Reading a nanobody interface with a bacterial toxin

The target is a bacterial toxin, or possibly one domain of it: MTRWDPEKNKRLKRGRGVSFEELMAAEVLVECEHPVRHNQGMLLVLLNDYVWVIPFVDDGGEMFLKTAFPSRKYTKRLLRGESL

The site centres on a strand, target E27 to E33, which mixes acidic and hydrophobic side chains and is flanked by other strands, loops and helices.

The binder is a nanobody, and its first parent sequence is: QVQLQESGGGLVQPGGSLRLSCAASGFTVSDYQLSWVRQAPGEGREWVSYITRYLNSTYYARSVKGRFTIARDNVKNTLYLLMDSLKSDDTAVYYCARVQMDADSYEPDYHWGQGTQVTVSS

The predicted pose of the binder on its target:
């Protein structure tokens, strides 16, 4: 089960207009982990025509989401049909 | 160390079926997002399908949805692409790819196999 800090989720919704619930319901484009620090990774998801980057840590084999931010770079790559 | 080796390509008639395999070594297939990507002659690369690690979700390009199935076999450490109802437009070199975060840039980074040719012609 994917988890997060409820207080961070509230701040994210107020400050950036998205919640982790909304992001986890969005289309996952990329899910990758750090090649050395295997407990760290990131998701790239498509929500409301933008690519959002969601850093996470592995907590007991499940994701713990840290934050989310929109990415103009990855959004442009997606619109061009490029690899993210 | 990390290697991806595709096999199972070949010549097939329209409407036919084919199973591609991607044997992985140096890592466990259940630990990464894995993808199939294809490239037709004179074309750019097209993402065909991928399967995620944590969400265990599968995704398909619109052009192949309903006809292709991605699956992994954790015992054999192998990724598959089962292709049904093949069309001439499916002719391409098919690559297996592993996605990871680049340690320095924190961007997606891809490890590619050598590719296997699929040719659909009557």
């Amino acid at each position: 089960m994917t988890r997060w800090d409820p207080e961070k989720n509230k701040r994210l919704k107020r400050g950036r207009g998205v919640s982790f619930e909304e992001l986890m319901a969005a289309e996952v484009l990329v899910e990758c982990e750090h090649p050395v620090r295997h407990n760290q990774g990131m998701l790239l998801v498509l929500l409301n025509d933008y690519v959002w980057v969601i850093p996470f840590v592995d907590d007991g084999g499940e994701m713990f989401l840290k934050t989310a931010f929109p990415s103009r770079k990855y959004t442009k790559r997606l619109l061009r049909g490029e690899s993210l | 160390q990390v290697q991806l080796q595709e096999s199972g390509g070949g010549l097939v008639q329209p409407g036919g079926s084919l199973r591609l395999s991607c044997a992985a070594s140096g890592f466990t297939v259940s630990d990464y997002q894995l993808s199939w990507v294809r490239q037709a002659p004179g074309e750019g690369r097209e993402w065909v399908s991928y399967i995620t690690r944590y969400l265990n979700s599968t995704y398909y390009a619109r052009s192949v949805k309903g006809r292709f199935t991605i699956a992994r076999d954790n015992v054999k450490n192998t990724l598959y692409l089962l292709m049904d109802s093949l069309k001439s437009d499916d002719t391409a070199v098919y690559y297996c790819a592993r996605v990871q975060m680049d340690a320095d840039s924190y961007e997606p980074d891809y490890h590619w196999g050598q590719g296997t040719q699929v040719t659909v012609s009557s």

Numbering runs sequentially along each chain, without an antibody scheme. All structures and binding outcomes here are computed rather than measured.

Binder Q33, in CDR1, rests against target E31 and hydrogen bonds to its backbone. Does the substitution Q33L damage binding?

Prediction: It does, severely. No reliable pose emerges, probably because leucine's side chain cannot supply that hydrogen bond.

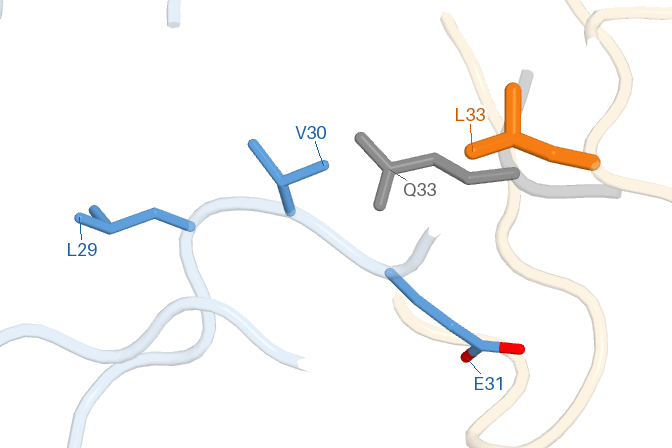
Q33L near target L29, V30 and E31, with the old side chain gray, the new one orange and target residues blue. Only one of the repeated predictions is pictured each time, with dashes for its possible hydrogen bonds; the discussion ignores those that don't recur across predictions.

Binder V99, in CDR3, touches target V30 and C32. True or false: pairing V99W with Q33F would outperform the parent sequence?

Prediction: False, it falls far behind, with no dependable pose. Losing glutamine's amide may be enough, so tryptophan's effect is unclear.

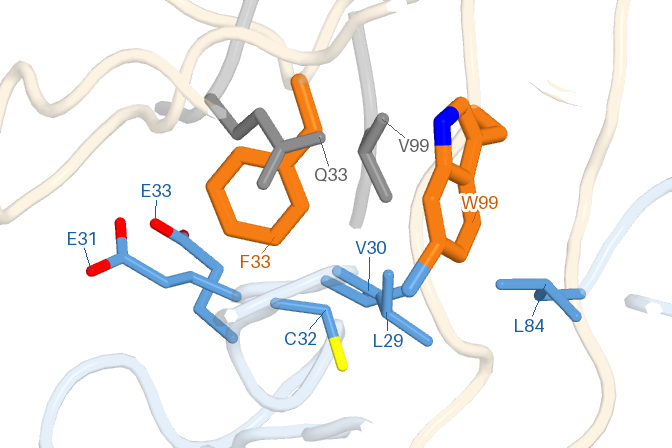
Q33F and V99W beside target L29 to E33.

Binder Y54, in CDR2, hydrogen bonds to target E31 and D58 and lies against F56 and G61 to M63. Would skipping Y54R mean missing a better binder?

Prediction: Yes, a far better one, and Y54R joins the parent sequence. Arginine still reaches target F56 and M63 and forms salt bridges with E33 and D58, while binder R53 gives up its bridge to D58. Positive charge seems well placed in this acidic patch.

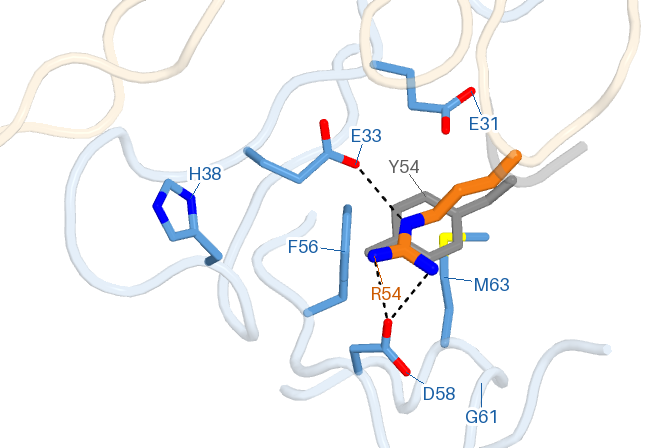
Y54R among target E31, E33, F56, D58 and M63.

Binder L55 contacts target M24, V28, E31 and M63, while binder Y106 meets target M42, V53, P55 and F69. How do L55Y and Y106V together affect binding?

Prediction: Very unfavourably. Y55 finds no lasting contact, V106 misses target P55, and binder R54 loses some packing. Tyrosine may be too bulky at 55, though either substitution could be responsible.

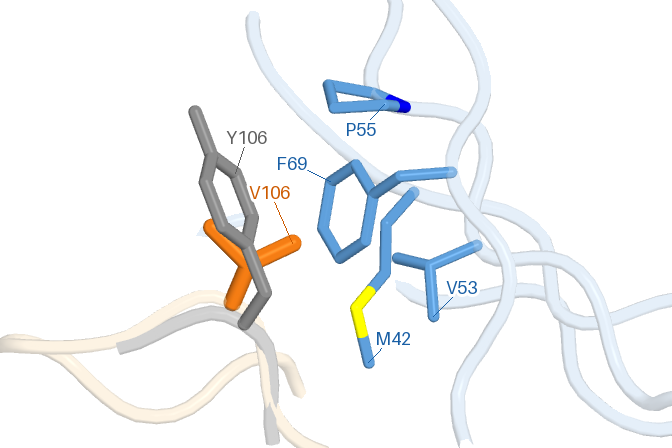
Y106V with target M42, V53, P55 and F69.

Binder Y50, in CDR2, covers target V28 and L29 and hydrogen bonds to the V28 backbone. Does Y50A damage binding?

Prediction: It does; binding suffers. Alanine only grazes target L29, and the hydrogen bond is gone. A methyl group is probably too small to cover this hydrophobic stretch.

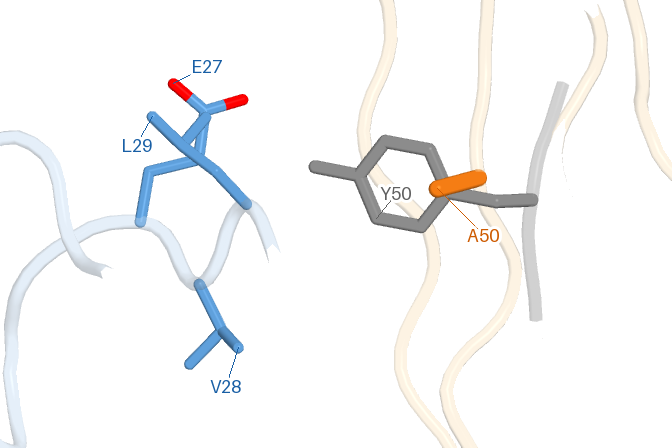
Y50A facing target E27, V28 and L29.

Binder R53 forms a salt bridge with target E33 and a backbone hydrogen bond to E31; binder Q100 only brushes target C32, E33 and P35. True or false: R53Y with Q100G would outperform the parent sequence?

Prediction: True, and both are carried forward. Y53 lies against target E31 and E33, hydrogen bonding to the latter, while G100 makes little contact. Aromatic packing or a more flexible CDR3 could explain the gain.

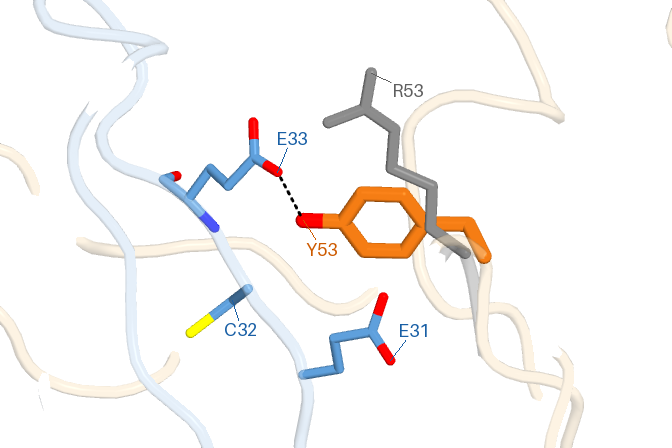
R53Y beside target E31, C32 and E33.

The next step reverses that tyrosine substitution with Y53R and adds T58I, at a CDR2 position with no regular target contact. Would omitting this pair mean missing a better binder?

Prediction: No, it binds about the same, so the parent sequence stands. R53 regains its salt bridge to target E33, and I58 stays uninvolved. Either residue appears to serve at 53, hinting that Q100G contributes to the previous gain, although no step isolates it.

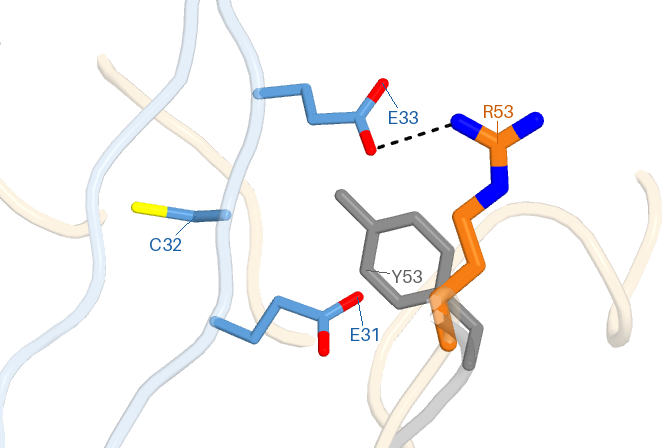
Y53R beside target E31, C32 and E33.

Binder P108, in CDR3, nestles among target V30, M42, Y74 and L84. What effect does P108Y have on binding?

Prediction: A strongly unfavourable one. Tyrosine adds contact with target L44 and a hydrogen bond to the L84 backbone, but binder Y106 shifts and binder E107 loses its salt bridge to target R77. Proline may hold the loop in a useful shape.

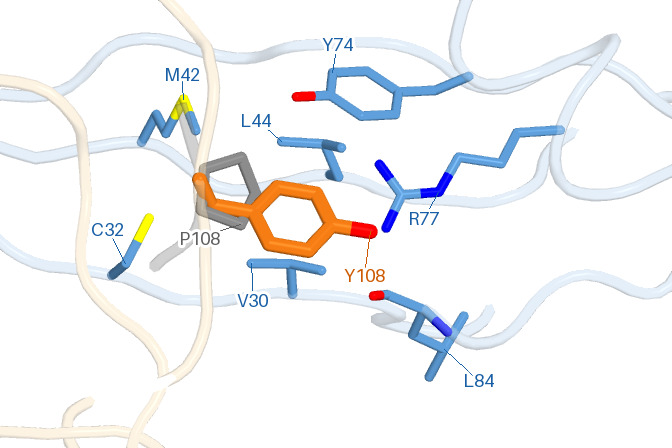
P108Y among target V30, M42, L44, Y74 and L84.

Binder Y50 still covers target V28 and L29, and nearby binder S57 just skims V28. Does combining Y50L with S57R damage binding?

Prediction: It doesn't; binding improves, and both enter the parent sequence. L50 keeps contact with target L29, R57 hydrogen bonds to the backbone of target M24 and A26, and binder Y59 takes over the bond to the V28 backbone. Leucine plausibly preserves packing that alanine cannot, but the credit belongs to the pair.

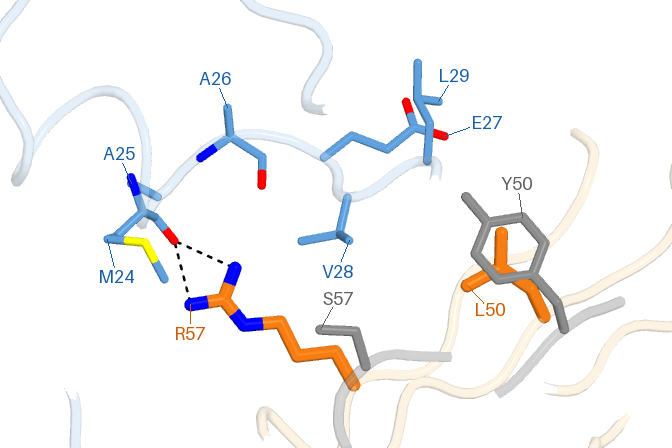
Y50L and S57R along target M24 to L29.

Binder Y106 now leans on target H34 and R37, hydrogen bonding to the arginine. True or false: Y106T would outperform the parent sequence?

Prediction: False, it does far worse and cannot be placed with confidence. Threonine is probably too short to reach this target loop.

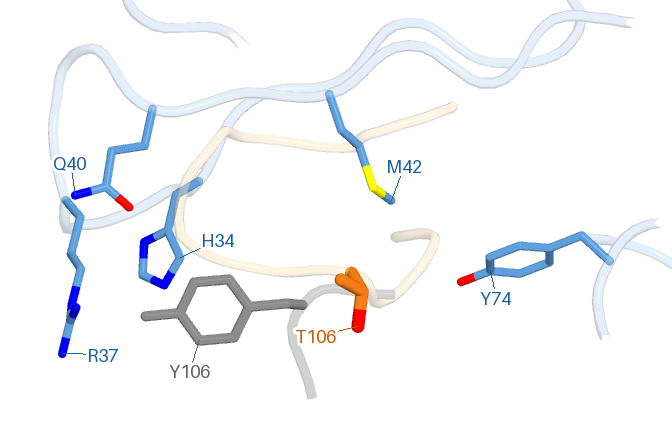
Y106T overlaid on the parent pose, near target H34 and R37.

Binder Y59 contacts target E27 and V28, while binder A103 touches target P35 and bonds through its backbone to H34. Would dropping the pair Y59H and A103L mean missing a better binder?

Prediction: No, binding declines sharply. H59 keeps tyrosine's contacts, whereas L103 gains target V36 but loses the H34 bond, and binder Y106 loses its bond to target R37. Leucine may displace CDR3, though histidine could share the blame.

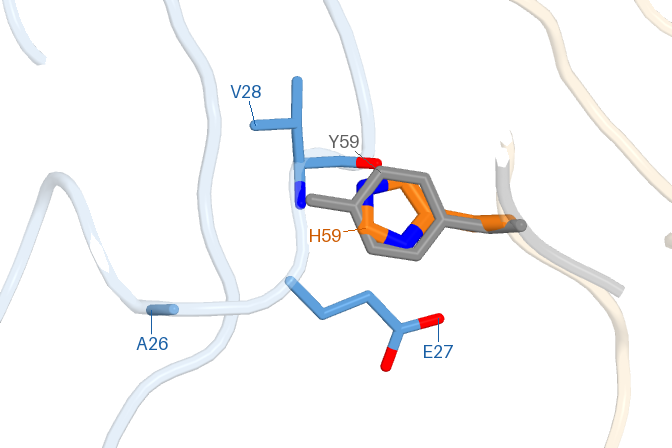
Y59H next to target A26, E27 and V28.

Binder Q33 now hydrogen bonds to the backbone of target L29 and E31, and binder R54 pairs with target E33 and D58. How do Q33I and R54Y together affect binding?

Prediction: Very unfavourably, leaving no trustworthy pose. Removing both the amide and the charge likely compounds two penalties, consistent with the single substitutions at these positions.

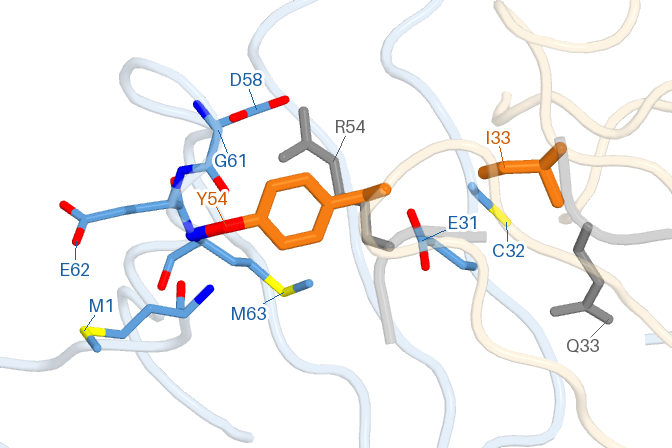
R54Y and Q33I with target E31, C32, D58 and M63.

Binder A103 sits against the target loop at H34 and P35. Does A103M alone damage binding?

Prediction: It does, greatly, and the pose becomes uncertain. Together with the leucine variant, this suggests little room for a larger side chain.

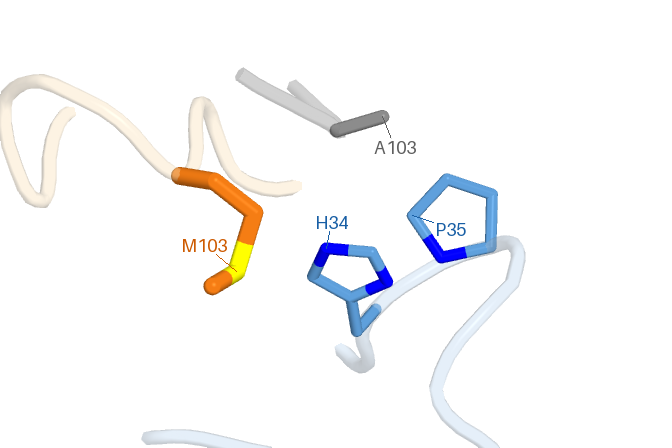
A103M overlaid on the parent pose, near target H34 and P35.

Binder Y53 lies across target E31 and E33, hydrogen bonding to both. True or false: Y53G would outperform the parent sequence?

Prediction: False, by a wide margin. Glycine keeps only its backbone bond to target E31, and binder L50, R54 and L55 each lose some packing. A substantial side chain here seems to support the rest of CDR2.

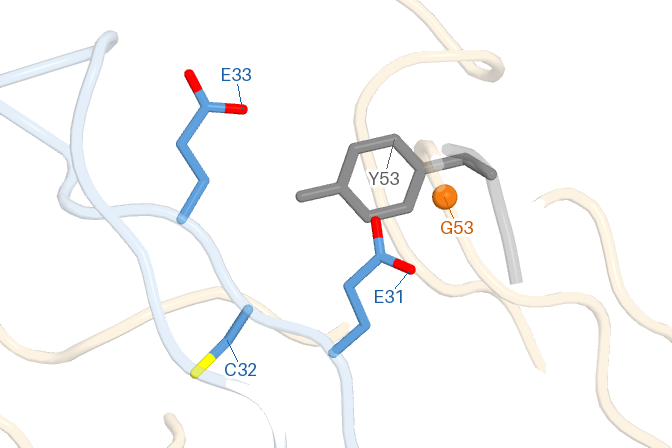
Y53G beside target E31, C32 and E33.

Binder Q33 grips the target strand's backbone, and binder P108 contacts target V30, M42, Y74 and L84. Would passing over Q33K with P108K mean missing a better binder?

Prediction: No, binding drops steeply, with no convincing pose. Lysine probably suits neither the backbone pairing nor the hydrophobic patch, though this step cannot separate the two.

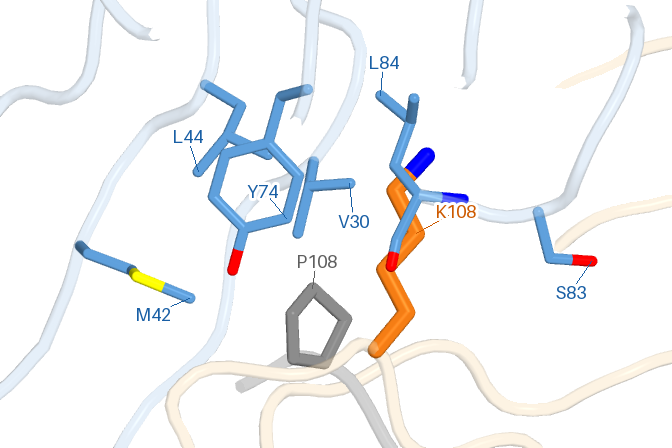
P108K overlaid on the parent pose, among target V30, M42, Y74 and L84.

Binder L55 now tucks against target M24, L43 and M63, while binder Y106 meets target H34 and R37. What effect do L55V and Y106E have together?

Prediction: Binding suffers heavily, and no clear pose results. Valine may underfill its hydrophobic pocket, but losing the aromatic ring at 106 could suffice.

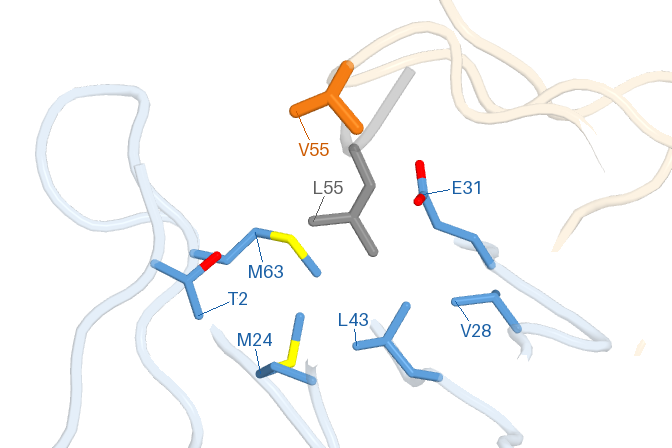
L55V overlaid on the parent pose, near target M24, L43 and M63.

Binder M101, in CDR3, stretches across target C32, E33, H34, G41 and M42. Does M101H damage binding?

Prediction: It does, severely, with no reliable placement. A rigid, polar ring probably cannot follow this surface as flexible methionine does.

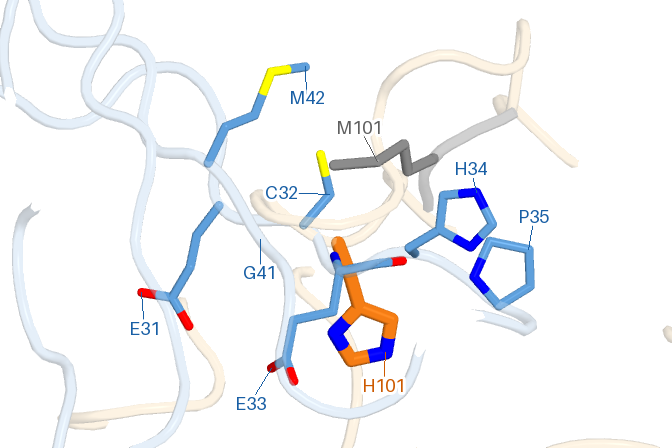
M101H overlaid on the parent pose, among target C32, H34, G41 and M42.

The best design overall carries Y50L, R53Y, Y54R, S57R and Q100G, and is predicted to bind far better than the start, with a confidently modelled interface: QVQLQESGGGLVQPGGSLRLSCAASGFTVSDYQLSWVRQAPGEGREWVSLITYRLNRTYYARSVKGRFTIARDNVKNTLYLLMDSLKSDDTAVYYCARVGMDADSYEPDYHWGQGTQVTVSS

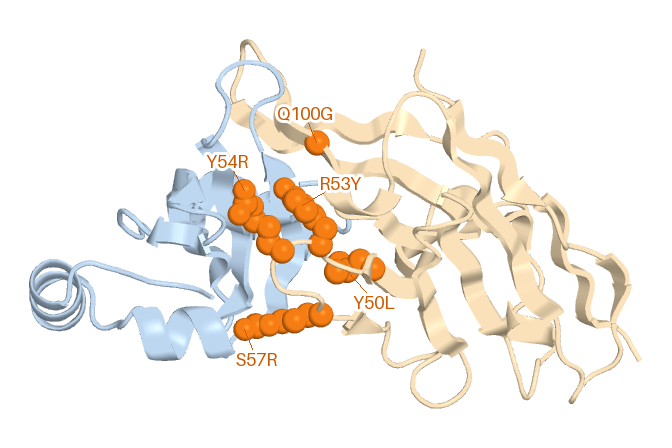
The whole final complex, with the target pale blue, the binder pale orange and side chains that differ from the start as orange spheres.

The predictions favour a binder that hydrogen bonds along the target backbone from M24 to E31, here through binder Q33, R57 and Y59, and offers arginine at 54 to target E33 and D58. That arginine is the clearest single gain, since L50, Y53, R57 and G100 arrive in pairs. Elsewhere in CDR2, they favour tyrosine or arginine at 53, a hydrophobic residue larger than alanine at 50 and, less certainly, leucine at 55.

In CDR3, the predictions favour flexible methionine at 101, small alanine at 103, aromatic tyrosine at 106 and proline at 108, with binder E107 modelled against target K73 and R77. They argue against replacing the amide at 33, stripping side chains from 50, 53 or 106, and adding bulk at 103 or 108, even when the larger residue makes new contacts.